# Stepwise mutation of an antibody Fv against a Bacteroidota acyl carrier protein

The surface covered by the binder is mostly helical, with short loop segments at its edge, and it sets a few nonpolar side chains among many acidic ones and a few lysines. It belongs to an acyl carrier protein from Bacteroidota, a member of the family that carries growing acyl chains during fatty acid synthesis. The binder is an antibody Fv, a paired heavy and light chain. All structures and binding outcomes described here were computed; none was measured.

Target sequence: MENFKKTFDKLLIDTLGISQEDIKFDVHFTNDLGADSLDLVELTIEFEKVFKITIPDKDVEQLQTIGDVESYLKKQVELCLKY

Starting Fv, heavy then light chain: VH: EVQLLESGGGLVQPGGSLRLSCAASGFTLSGFAMSWVRQAPGKGLEWVSAIEGDGGNTYYADSVKGRFTISRDNSKNTLYLQMNSLRAEDTAVYYCAKAHVLLAYWGQGTLVTVSS VL: DIQMTQSPSSLSASVGDRVTITCRASQSINKYLNWYQQKPGKAPKLLIYAADKLLSGVPSRFSGSGSGTDFTLTISSLQPEDFATYYCQQFDSYLVFTFGQGTKVEIK

Residues are numbered sequentially along each chain. On the target, L11, L38, V41 and I45 supplied the nonpolar patches, D14, D36, D39, E42, E46 and E48 the negative charge, and K10 and K49 the positive charge. In the starting model, the heavy chain lay over D14 to G17 and reached L38 and E42, while the light chain covered V41, I45 and K49. Each step below was compared with the current lead, which at first was the starting Fv.

## 1. Light chain F91Q

F91, in CDR-L3, rested its ring against target I45, and its backbone hydrogen-bonded to K49. The mutation replaced the ring with a polar amide. It was disfavored by the calculation, and the lead was unchanged. Q91 kept the backbone bond to K49 but lost the contact with I45, although light Y32 moved onto that residue. A polar side chain probably suits nonpolar I45 less well than an aromatic one.

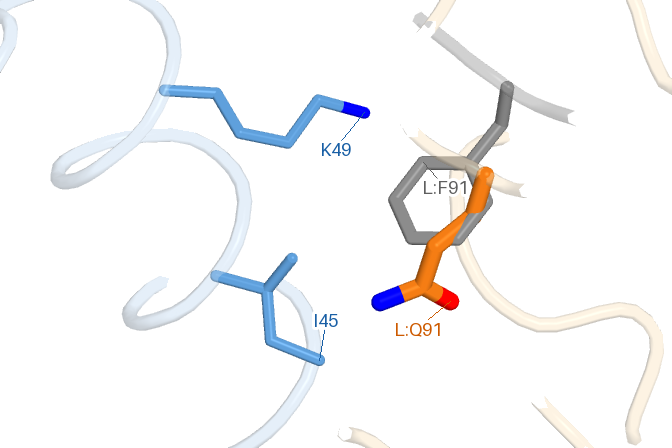
Light-chain F91Q near target I45 and K49, with the old side chain in gray, the new one in orange and the target in blue. Throughout, dashed lines are the polar contacts of just the one model drawn; some don't hold up in repeat predictions, and the text doesn't count them.

## 2. Heavy chain Y105F with light chain F91L

Two mutations were made together. Heavy Y105, in CDR-H3, lay against target L38; light F91 again contacted I45 and K49. The pair was expected to be a weaker binder, so the lead stayed in place. F105 held no lasting target contact, and L91 kept only its backbone bond to K49. Lost nonpolar contact at both positions may explain the result, but the two effects were not separated.

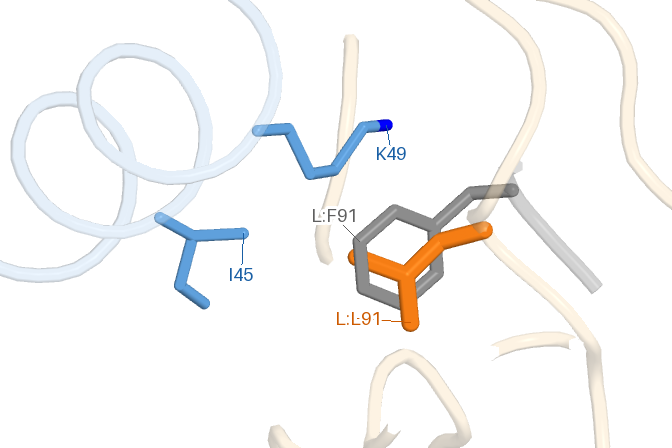
Light-chain F91L near target I45 and K49.

## 3. Heavy chain H100K with L102K

Both mutations fell in CDR-H3. H100 lay against target T15, while L102 sat on L38 and E42 and hydrogen-bonded to E42 through its backbone. Strongly disfavored by the calculation, the double lysine variant was not carried forward. Neither new side chain could be placed reliably in the model. A likely reason is that charged lysine is a poor replacement for leucine beside nonpolar L38, even with E42 nearby, though the share of each mutation is unknown.

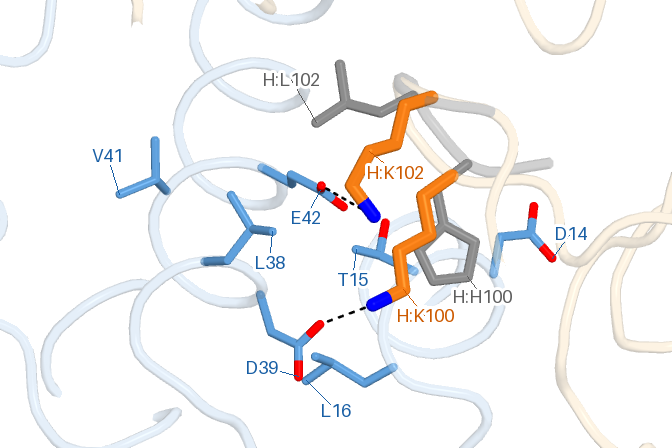
Heavy-chain H100K and L102K near target T15, L38 and E42.

## 4. Light chain D92G

D92, in CDR-L3, met target K49 through a backbone hydrogen bond; its acidic side chain had no listed contact. Removing that side chain left the prediction essentially level, and the lead was retained. G92 made only marginal contact with K49, while heavy Y105 gained a hydrogen bond to D36. The side chain's small part in the interface may be why its loss cost so little.

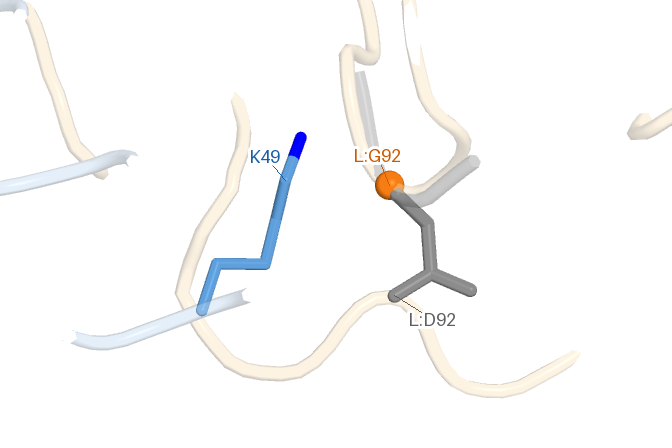
Light-chain D92G near target K49.

## 5. Heavy chain F32M with D54F

F32, in CDR-H1, covered target T15, L16 and G17. D54, in CDR-H2, only grazed I13 and D14. With both mutated, the calculation found little to choose between the variant and the current lead, which was kept. M32 touched only L16, whereas F54 spread over I13, G17 and I18. Heavy A33, however, lost its backbone hydrogen bond to D14. Gains and losses may have offset one another, and the pair does not show how either mutation behaves alone.

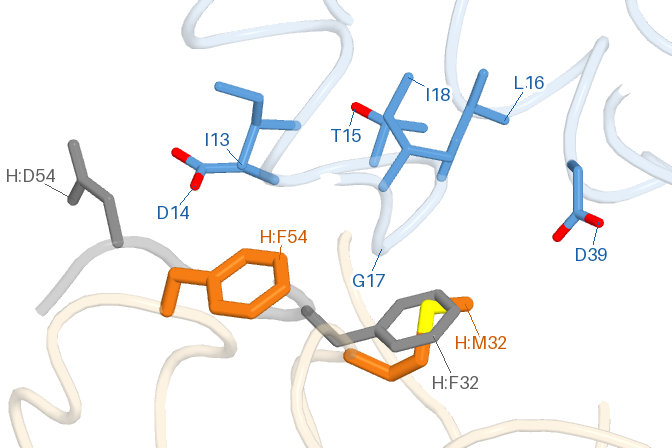
Heavy-chain F32M and D54F near target I13, L16, G17 and I18.

## 6. Heavy chain F32Y

This mutation added a hydroxyl group to the F32 ring, which lay on target T15, L16 and G17. The predicted outcome was about even, and F32 remained in the lead. Y32 preserved all three contacts and its side chain gained a hydrogen bond to the backbone of L16. The contacts do not explain why this extra bond brought no clear predicted benefit.

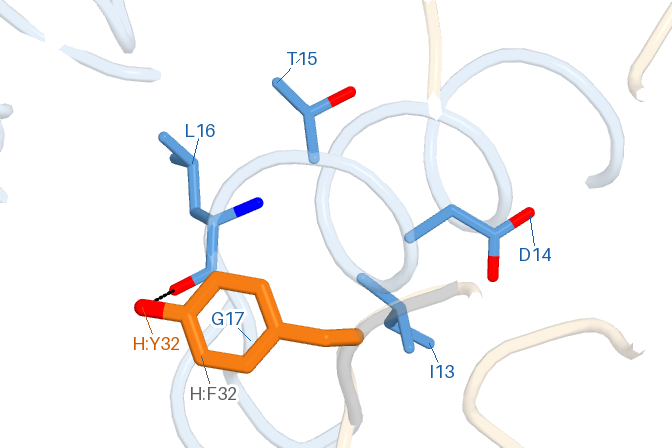
Heavy-chain F32Y near target T15, L16 and G17.

## 7. Light chain Y94A with L95R

Y94, in CDR-L3, packed against target K10, L11 and E46 and hydrogen-bonded to D14. Its neighbor L95 came only marginally close to D14. The combined variant was expected to be a weaker binder and was set aside. A94 had no lasting target contact, although R95 formed a salt bridge with E46. Losing the large tyrosine side chain probably outweighed the new charge pair, but the mutations were not tested apart.

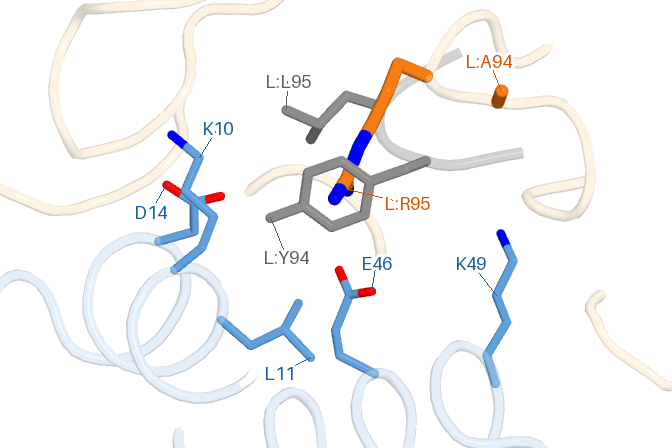
Light-chain Y94A and L95R near target K10, L11, D14 and E46.

## 8. Heavy chain E52H with L102G

E52, in CDR-H2, formed a salt bridge with target K10 while lying close to the like charge of D14. L102 covered L38 and E42 and made its backbone bond to E42. The calculation disfavored this pair by a wide margin, leaving the lead as it was. H52 touched D14 but no longer paired with K10, and G102 lost its target contacts. Glycine has no side chain to cover L38, a plausible cause, though E52H may also have contributed.

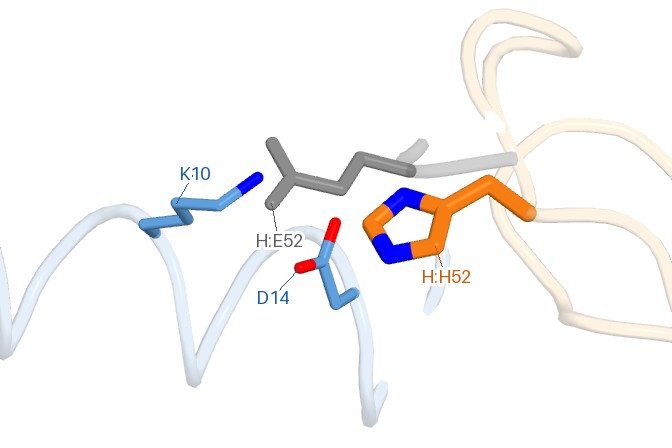
Heavy-chain E52H near target K10 and D14.

## 9. Heavy chain H100G with L102M

The same two CDR-H3 positions as in step 3 were mutated, H100 on target T15 and L102 on L38 and E42. This time the pair was favored by the calculation and became the current lead. G100 made only slight contact with E42 and E46, while M102 reproduced every contact of L102. Heavy K98 gained a salt bridge with E42. The smaller glycine may have left room for this rearrangement, but the improvement cannot be assigned to one mutation.

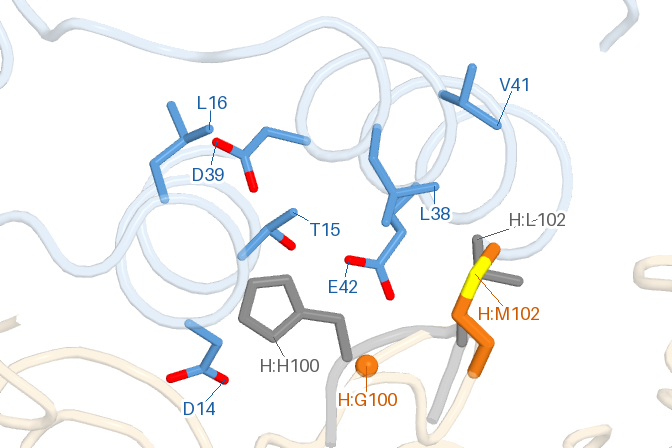
Heavy-chain H100G and L102M near target T15, L38 and E42.

## 10. Heavy chain E52D

In the current lead, E52 packed on target K10 and D14 and kept its salt bridge with K10. The mutation shortened the side chain but preserved its charge. No meaningful difference was predicted, and E52 was retained. D52 kept the salt bridge, and the nearby like charge of D14, but lost the packing. Retaining the negative charge opposite K10 is the likely reason for the even result.

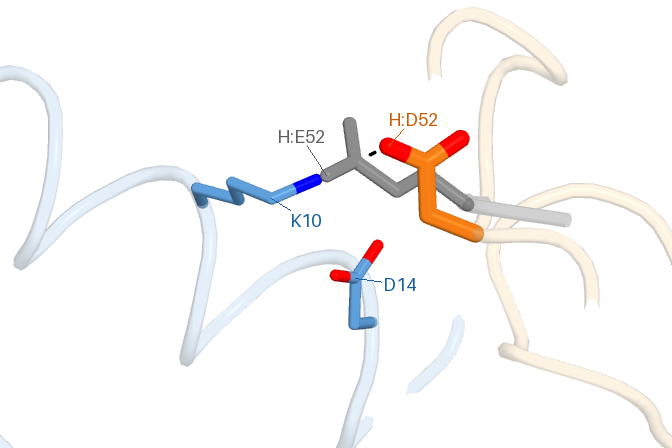
Heavy-chain E52D near target K10 and D14.

## 11. Heavy chain F32P

F32 still covered target T15, L16 and G17. Proline replaced its large ring with a small, rigid one. The variant was expected to be a stronger binder, and it replaced the current lead. P32 touched only G17, while the side chain of heavy K98 gained a hydrogen bond to the backbone of T15. Direct contacts at position 32 therefore do not explain the gain; proline's stiffening of the loop is one possibility.

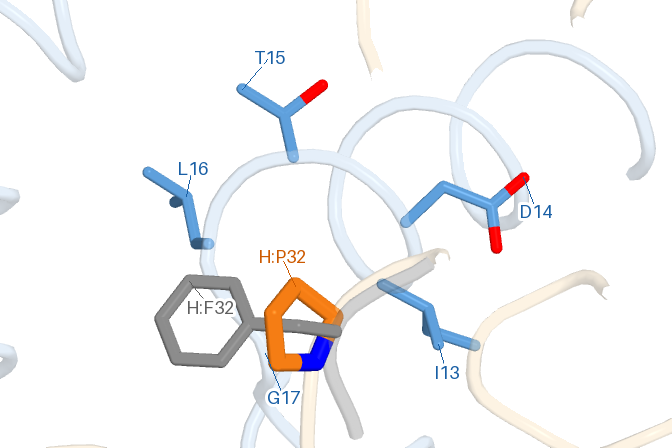
Heavy-chain F32P near target T15, L16 and G17.

## 12. Heavy chain M102G with A104K

M102 packed on target L38 and E42 and hydrogen-bonded to E42 through its backbone. A104, also in CDR-H3, scarcely met L38. Together the mutations were disfavored by the calculation, so neither was carried forward. G102 kept only slight contact with E42, while K104 packed on L38 and formed a salt bridge with D39. The loss of methionine's nonpolar side chain probably outweighed that new charge pair, although the mutations were not separated.

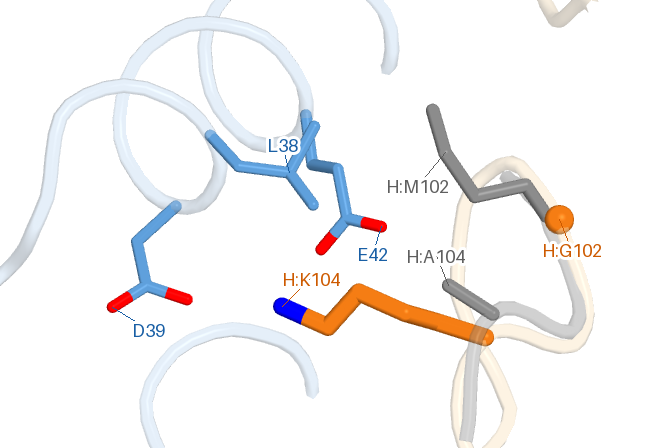
Heavy-chain M102G and A104K near target L38, D39 and E42.

## 13. Heavy chain G100H with M102L

G100 lay at the edge of target E42 and E46, and M102 covered L38 and E42. This pair restored the starting residues at both positions, now beside P32. It was expected to be a weaker binder, and the lead was unchanged. H100 contacted L11, D14, T15 and E46, and L102 matched the contacts of M102, but K98 lost its bonds to T15 and E42. Bulkier histidine may have displaced K98, though the effect belongs to the pair.

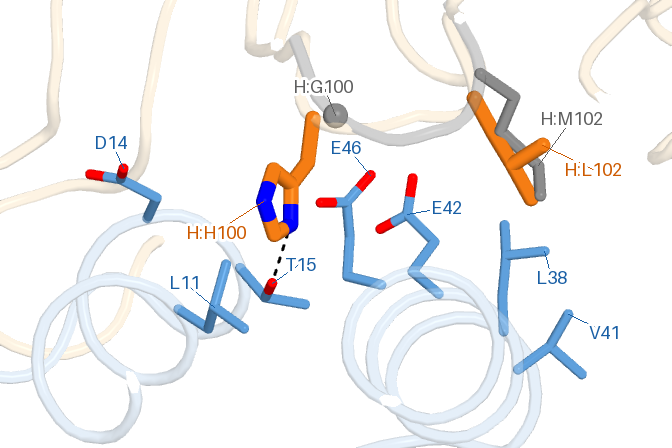
Heavy-chain G100H and M102L near target T15, L38, E42 and E46.

## 14. Heavy chain A104R

A104 had only slight contact with target L38. The mutation introduced a long, positively charged side chain, this time with M102 intact. Favored by the calculation, it became the current lead. R104 formed salt bridges with D36, D39 and E42 and packed on L38, although heavy Y105 lost its own contact with L38. A positive charge facing three acidic residues is the likely reason.

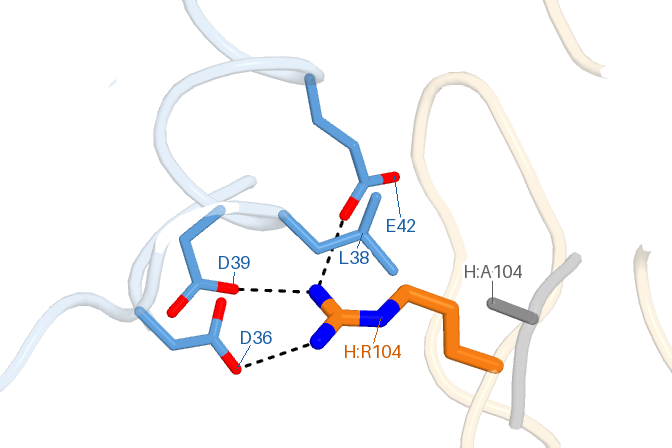
Heavy-chain A104R near target D36, L38, D39 and E42.

## 15. Light chain K31W

K31, in CDR-L1, had paired with target E48 in the starting model but only brushed it in the current lead. The mutation exchanged its charge for a large aromatic ring. The calculation rated the two about equally, and K31 was kept. W31 found no lasting target contact. Since K31 was contributing little by then, little was probably lost.

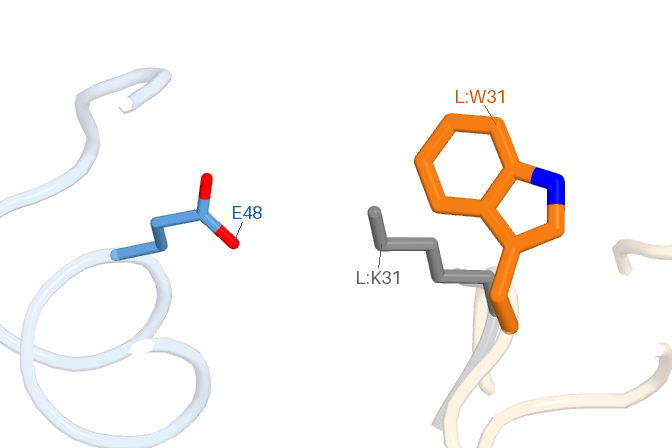
Light-chain K31W near target E48.

## 16. Light chain F91G

F91 still packed on target I45, with its backbone bonded to K49. Glycine removed the whole side chain. The variant was disfavored by the calculation and was not carried forward. G91 kept the bond to K49 but not the contact with I45. As that backbone bond survived, the missing ring is the likelier cause.

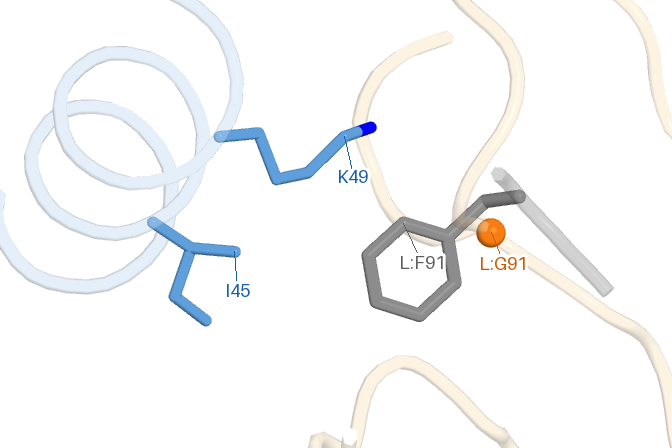
Light-chain F91G near target I45 and K49.

## Final design

The overall best was the lead from step 14, which carried F32P, H100G, L102M and A104R in the heavy chain and an unchanged light chain. It was expected to be a much stronger binder than the starting Fv.

Final Fv, heavy then light chain: VH: EVQLLESGGGLVQPGGSLRLSCAASGFTLSGPAMSWVRQAPGKGLEWVSAIEGDGGNTYYADSVKGRFTISRDNSKNTLYLQMNSLRAEDTAVYYCAKAGVMLRYWGQGTLVTVSS VL: DIQMTQSPSSLSASVGDRVTITCRASQSINKYLNWYQQKPGKAPKLLIYAADKLLSGVPSRFSGSGSGTDFTLTISSLQPEDFATYYCQQFDSYLVFTFGQGTKVEIK

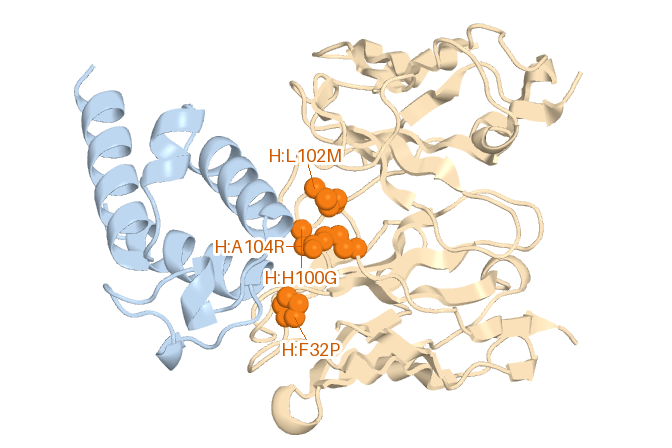
The whole final complex, with the target in pale blue, the binder in pale orange and the side chains that differ from the start as orange spheres.

## What this target wants from a binder

The predictions favor a nonpolar side chain at heavy 102, over target L38 and E42. Leucine and methionine both filled this site, while lysine and glycine appeared only in disfavored pairs. At heavy 104, they favor arginine facing D36, D39 and E42; lysine was tried only alongside the loss of M102. An acid at heavy 52 suits K10, with glutamate and aspartate about equal.

On the light chain, phenylalanine at 91 is favored against I45, since glutamine and glycine each weakened the prediction alone. Tyrosine at 94 appears valuable beside L11, D14 and E46, though its loss was tested only together with L95R.

Heavy 32 tolerated tyrosine and favored proline, so more contact there was not better. Glycine at heavy 100 did well together with M102, perhaps by leaving K98 free to reach T15 and E42. Light 31 and 92 appear permissive. The predictions advise against leaving L38 or I45 uncovered, and against expecting one new salt bridge to repay the loss of a well-packed side chain.